Sequence variants of a minibinder against ubiquitin-related modifier 1

The target is ubiquitin-related modifier 1 from Colletotrichum.

Target sequence: MAAEAADAGEKIAVVVEFSGGLEMLFSDQRRHALSIPAVNKDGKPATIAFLINYLCENTMKDSRKELFVLDGHLRPGILALINDADWELEGEEAYEVQNGDNILFVSTLHGG

Starting binder sequence: PPPVFTDEQAELAYRVLPERIKRRVRAARERMIAAGAGGPIPPAVLFAELSPDEQFEAWELYMRHKDELRRELEEARQ

A model of the two together, with the target as the first chain:
Amino acid sequence: MAAEAADAGEKIAVVVEFSGGLEMLFSDQRRHALSIPAVNKDGKPATIAFLINYLCENTMKDSRKELFVLDGHLRPGILALINDADWELEGEEAYEVQNGDNILFVSTLHGG
Amino acid sequence: PPPVFTDEQAELAYRVLPERIKRRVRAARERMIAAGAGGPIPPAVLFAELSPDEQFEAWELYMRHKDELRRELEEARQ
């Protein structure tokens, strides 16, 4: 399980925020101050892809995972901002999370 | 001359670009990384890589949607 693989060393501090209704999947809590492993179990840097999986496995408190992740990727219609920049400008799933990053996920379910 | 985007304006404008222009912005990022860019590339720099016609189109879309885009970002931050 990810928790055992994650106990391998260095951690990074990241703030993850949810908006547009996504907070319902995460205990109705908007802002989550997390300490995540700096590397995955394969020894590769913790990317946004790793963070998304970490959130689903460790932080999500709702069984409706498909409202956040679909076919192993962030559900279409969810905006991901890395320090206020659209993640598409930063490399999407491949962006390596940096200590102190603020990651905001916004559902556009309400049209907008 | 084409408009000059600030980083904030480019970040907002990106959300309303047509996919064909979004692909060009992302391709510009990939080219600069391949050429040895060693850190975060400011969004305004990426937008400056678009053709003049693409830059004008992006600006028109930004101006059309900027109030809505700012409101959406502010709501997301609450």

All structures and effects on binding described here are computed predictions, not measurements.

Trial 1 makes the edit Arg26Leu in the starting binder, the initial template, and predicted affinity is about the same. Arg26, in the binder's second helix, forms a salt bridge with target Glu88, whereas leucine only rests against that residue. Elsewhere, binder Leu73 gains a contact with target Asp84, and binder Arg15 loses one with target Leu79. The salt bridge may add little, or the new packing may offset its loss. The template keeps Arg26.

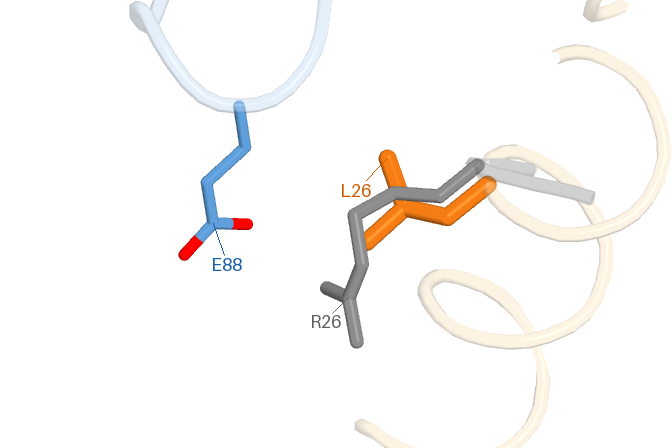
Arg26Leu beside target Glu88, with the old side chain in gray, the new one in orange and the target's residues in blue. Only one of the repeated predictions is pictured each time, with dashes for its possible hydrogen bonds; only those that persist from model to model count as bonds in the text.

Trial 2 introduces Glu11Phe, which is expected to reduce affinity. Glu11 lies in the binder's first helix, against target Ala85. With phenylalanine the binder cannot be placed reliably, so its new contacts are unknown. A bulky nonpolar ring may be a poor match for this target loop, where Asp84 and Asp86 flank the alanine. The edit is dropped.

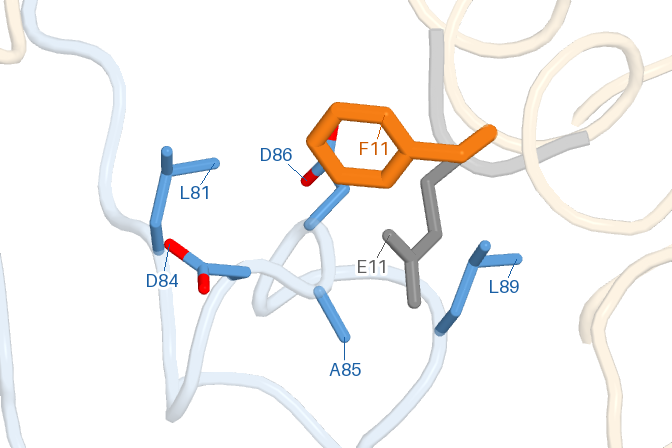
Glu11Phe with target Leu81, Asp84, Ala85, Asp86 and Leu89.

Trial 3 combines Glu11Arg with Tyr14Leu and ranks worse than the template. Besides changing the neighbor of target Ala85, it removes a first-helix tyrosine that lies against target Asp86, Glu88 and Leu89 and hydrogen-bonds to Glu88. The variant has no well-defined binding mode, and this trial cannot divide the loss between the edits. Neither is kept.

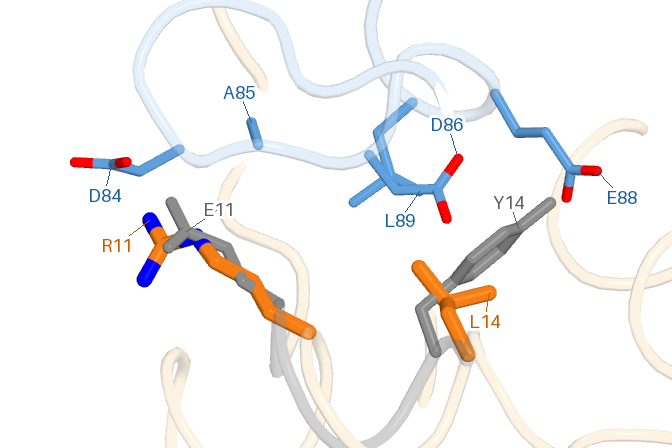
Glu11Arg and Tyr14Leu with target Asp84, Ala85, Asp86, Glu88 and Leu89.

In trial 4, Tyr14Leu is made alone, and predicted affinity is lower. The binder's placement is again uncertain. Leucine is hydrophobic, but it has neither the flat ring that covers target Asp86, Glu88 and Leu89 nor a hydroxyl to offer Glu88. Because this edit is unfavorable by itself, the preceding trial says little about arginine at binder position 11. Tyr14 stays.

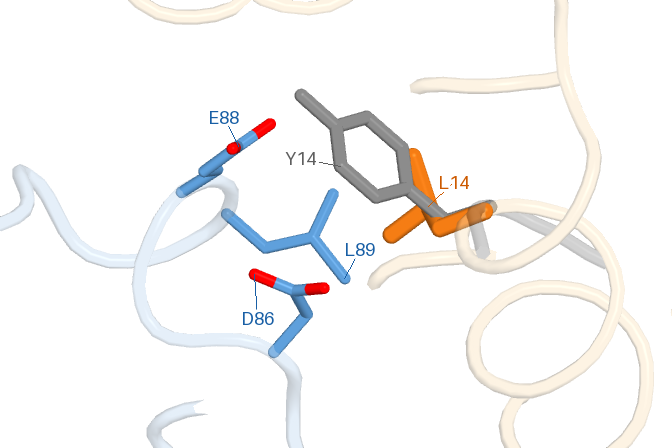
Tyr14Leu laid onto the template's pose, with target Asp86, Glu88 and Leu89.

Trial 5 pairs Arg29Lys with Glu75Tyr, and the variant is predicted to bind more weakly. Arg29, in the binder's second helix, hydrogen-bonds to the backbone of target Leu89 and Glu90 and lies along Glu90. Binder Glu75, in the fourth helix, only grazes target Arg30. No dependable model of the new complex emerges. Lysine keeps the charge but lacks arginine's broad array of hydrogen-bond donors, which could explain the loss, although the tyrosine may contribute. Both edits are discarded.

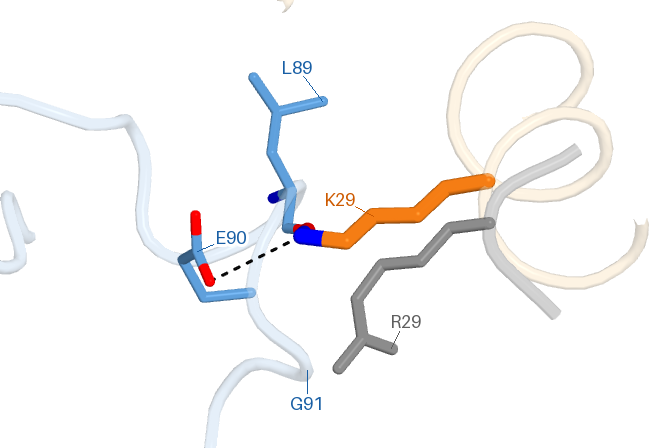
Arg29Lys with target Leu89, Glu90 and Gly91.

Trial 6, Tyr14Met, ranks worse. The contacts of the tyrosine with target Asp86, Glu88 and Leu89 give way to an interface too uncertain to describe. Methionine is more flexible than leucine, so the two results suggest that a nonpolar chain, even an adaptable one, cannot replace the ring and its hydroxyl. The template is unchanged.

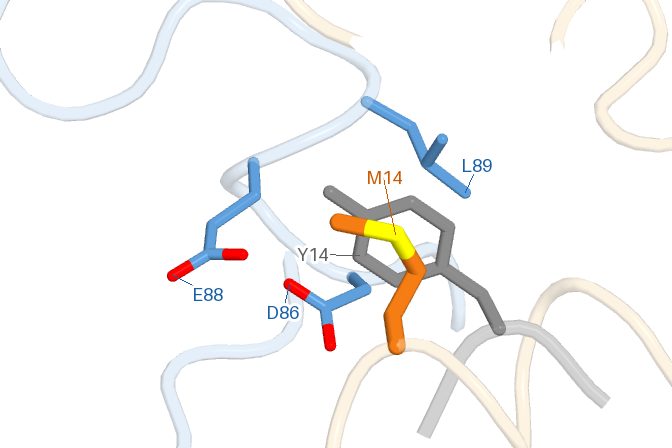
Tyr14Met with target Asp86, Glu88 and Leu89.

Trial 7 makes Pro40Arg and Ala44Gly, which together are expected to enhance affinity. Pro40, in a binder loop, has no consistent contact with the target, but arginine reaches target Glu90, rests against it and forms a salt bridge. Position 44, in the binder's third helix, makes no lasting contact as either alanine or glycine. The new charge pair is a plausible source of the gain, but neither edit is isolated, and both could alter backbone flexibility. The double variant becomes the template.

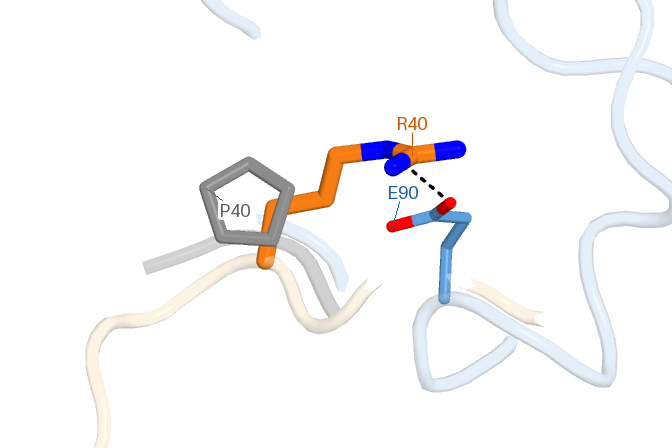
Pro40Arg with target Glu90.

Trial 8 adds Glu11Asp and Ala76Thr, and predicted affinity is much lower. In the template, Glu11 touches target Ala85, and Ala76, in the fourth helix, hydrogen-bonds through its backbone to target Arg30. The variant's contacts cannot be assigned. Aspartate keeps a negative charge near the acidic target loop on a shorter side chain, while the branched threonine is less suited to a helix than alanine. Either could be responsible, and neither is carried forward.

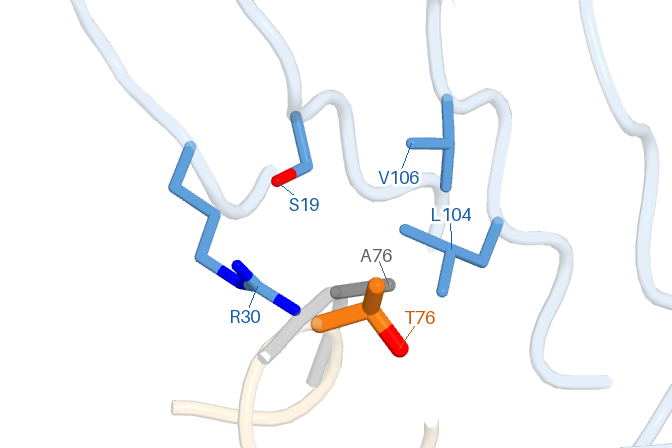
Ala76Thr with target Ser19, Arg30, Leu104 and Val106.

With Glu11Trp, in trial 9, the design is predicted to bind far more weakly. The glutamate's contact with target Ala85 has no identifiable replacement, since the complex is no longer modelled with confidence. Taken with the phenylalanine result, this suggests that the site beside the target loop accommodates large aromatic groups poorly. The edit is set aside.

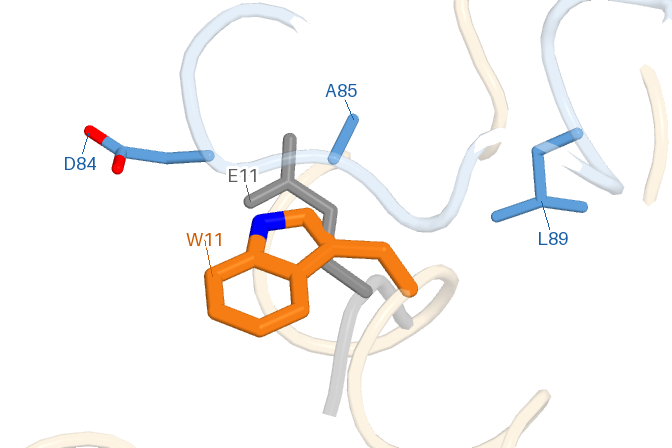
Glu11Trp with target Asp84, Ala85 and Leu89.

Trial 10 tests Tyr14Trp, which ranks worse. Like tyrosine, tryptophan lies against target Asp86, Glu88 and Leu89 and hydrogen-bonds to Glu88, so the contacts do not explain the difference. The larger ring may fit less comfortably, although it does preserve a defined binding mode where leucine and methionine do not. The template retains tyrosine.

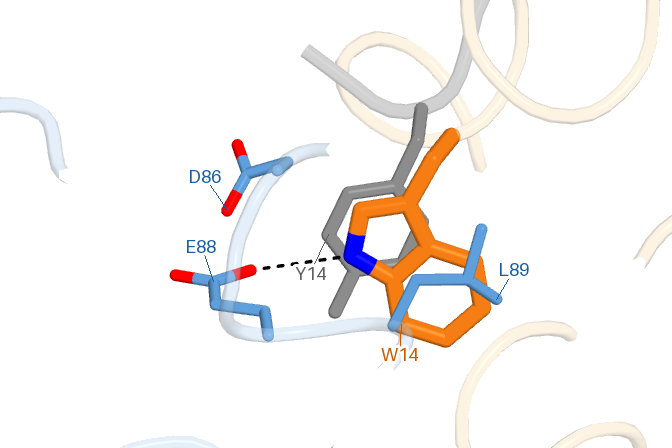
Tyr14Trp with target Asp86, Glu88 and Leu89.

In trial 11, Tyr14Lys and Arg77Asp are together expected to reduce affinity sharply. The first edit removes the ring that covers target Asp86, Glu88 and Leu89. The second reverses the charge of a fourth-helix binder residue that forms a salt bridge with target Asp84. The variant's position on the target is unresolved, but lost packing and repulsion between the aspartates are both reasonable explanations. The pair is rejected.

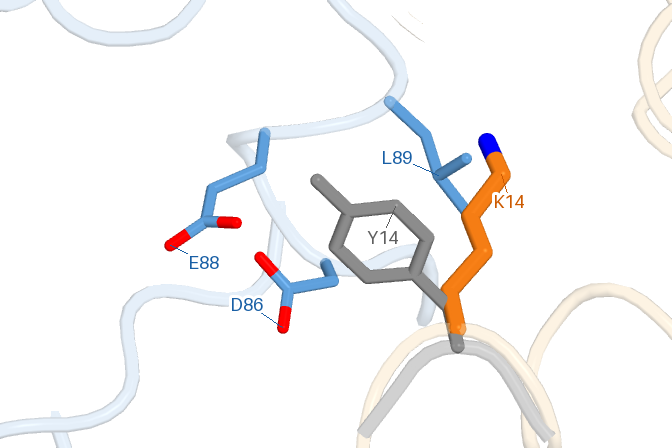
Tyr14Lys laid onto the template's pose, with target Asp86, Glu88 and Leu89.

Trial 12 introduces Glu11Lys, and predicted affinity is much higher. Whereas glutamate touches only target Ala85, lysine lies along both Asp84 and Ala85 and donates a hydrogen bond to the backbone of target Asn83. Its slender chain appears able to follow the loop in a way that the aromatic rings may not. Exchanging a negative charge for a positive one near target Asp84 and Asp86 probably helps too, although the lysine forms no salt bridge in the model. Lys11 joins Arg40 and Gly44 in the template.

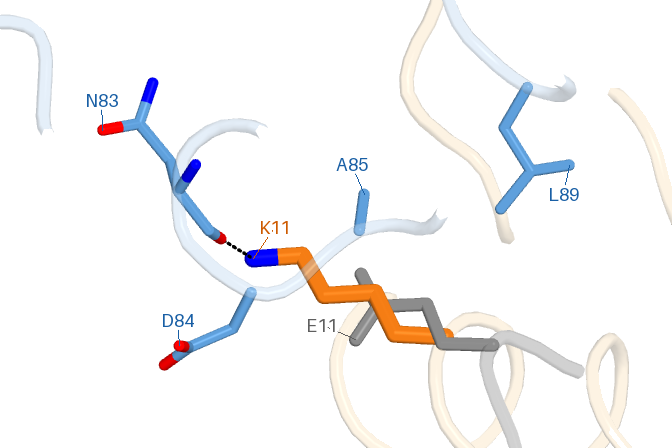
Glu11Lys with target Asn83, Asp84, Ala85 and Leu89.

Trial 13, Arg29Asn, ranks far worse. In this template, Arg29 rests on target Glu90 and hydrogen-bonds to its backbone. Asparagine bonds instead to the backbone of target Leu89 and loses the Glu90 contacts, while binder Arg15 gains a contact with target Leu79. A backbone hydrogen bond alone thus seems insufficient, and arginine's reach, packing and charge may all matter. Arg29 is retained.

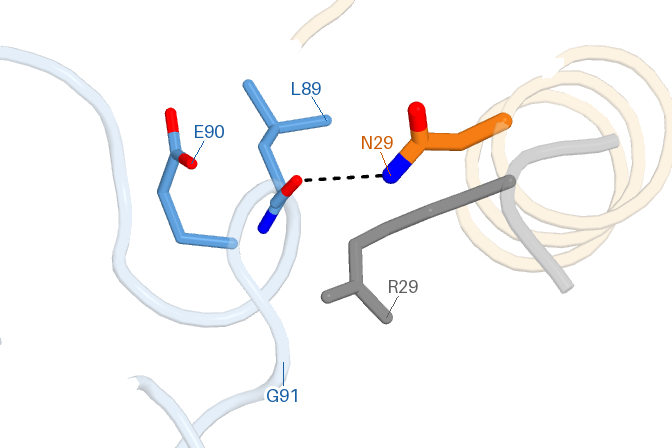
Arg29Asn with target Leu89, Glu90 and Gly91.

Trial 14 combines Tyr14Arg with Arg77Tyr, giving a variant predicted to bind much more weakly. Binder Arg77 now has salt bridges to target Glu17 and Asp84, a hydrogen bond to Asn102 and a contact with Leu104. A neutral tyrosine cannot supply those salt bridges, and arginine at binder position 14 gives up the aromatic ring over target Asp86, Glu88 and Leu89. The new interface cannot be modelled reliably, and the share of each edit is unknown. The template stands.

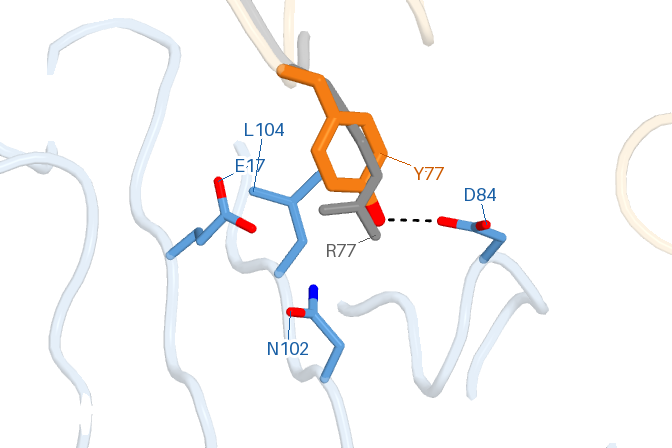
Arg77Tyr with target Glu17, Asp84, Asn102 and Leu104.

In trial 15, Tyr14Lys is the only edit, and predicted affinity is far lower. Lysine might in principle pair with target Asp86 or Glu88, both of which the tyrosine touches, yet no convincing bound arrangement results. Positive charge therefore does not seem to suit every site on this acidic surface, and here the ring's shape and packing probably count for more. The edit is not kept.

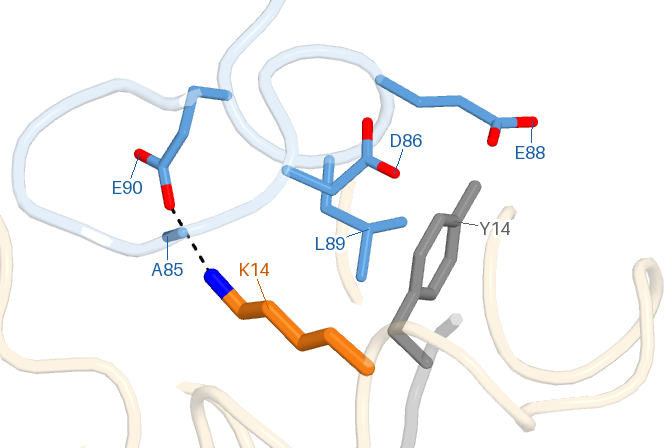
Tyr14Lys with target Ala85, Asp86, Glu88, Leu89 and Glu90.

Trial 16 makes Tyr14Phe and Asp53Glu, a pair expected to reduce affinity. Phenylalanine keeps the ring's contacts with target Asp86, Glu88 and Leu89 but loses the hydrogen bond to Glu88. Position 53, in the binder's fourth helix, has no persistent target contact before or after, and binder Arg40 gains one with target Gln98. The missing hydroxyl is the likelier cause, though an effect of Asp53Glu is not excluded. Neither edit enters the template.

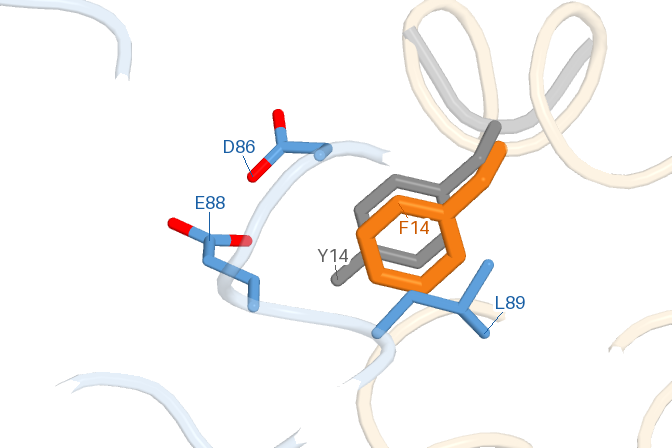
Tyr14Phe with target Asp86, Glu88 and Leu89.

Trial 17 tests Arg40Val, which ranks about level with the template. The salt bridge to target Glu90 disappears, and valine only brushes target Glu90 and Tyr95. The bridge therefore appears dispensable in this background, which cautions against crediting it with the gain in trial 7. Removing the binder's proline or introducing Gly44 may have mattered instead. The template keeps Arg40.

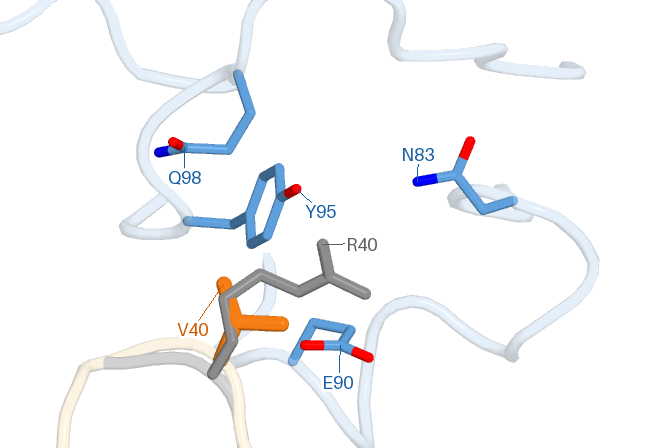
Arg40Val with target Asn83, Glu90, Tyr95 and Gln98.

The best design overall is the template from trial 12, carrying Glu11Lys, Pro40Arg and Ala44Gly. It is predicted to bind far more tightly than the starting design, and its interface is modelled with confidence.

Final binder sequence: PPPVFTDEQAKLAYRVLPERIKRRVRAARERMIAAGAGGRIPPGVLFAELSPDEQFEAWELYMRHKDELRRELEEARQ

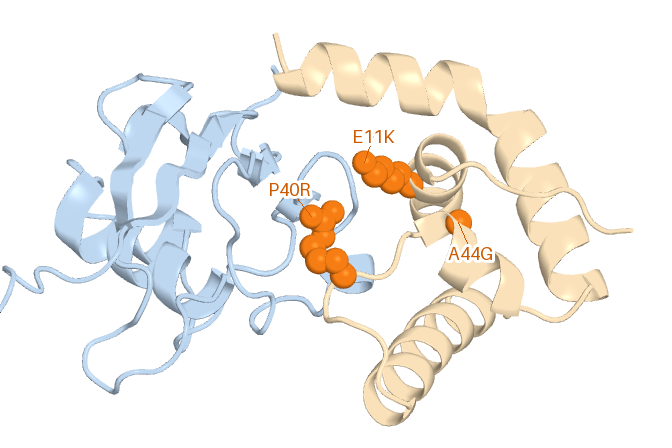
The whole final complex, with the target in pale blue, the binder in pale orange and the side chains that differ from the start as orange spheres.

For this target, the predictions favor a binder that meets the acidic stretch from Asn83 to Glu90 with long basic side chains and a well-placed aromatic ring. Binder position 11 does best with lysine, which reaches the backbone of target Asn83. Position 14 favors tyrosine over every replacement tried, with its ring against target Asp86, Glu88 and Leu89 and a hydrogen bond to Glu88. Position 29 favors arginine against target Glu90. Binder Arg77, which links target Glu17 and Asp84, also appears worth keeping, though it is only ever changed alongside Tyr14.

Binder Pro43 and Leu73 add contacts with target Leu89 and Asp84, respectively, while binder Ala76 meets target Ser19 and Val106 and binder Gln78 meets target Arg30; none of these is tested alone. Binder positions 26 and 40 are more tolerant, accepting leucine and valine, respectively, despite the loss of a salt bridge. The predictions argue against large aromatic residues at binder position 11, aliphatic or basic residues at position 14, and a short neutral side chain such as asparagine at position 29.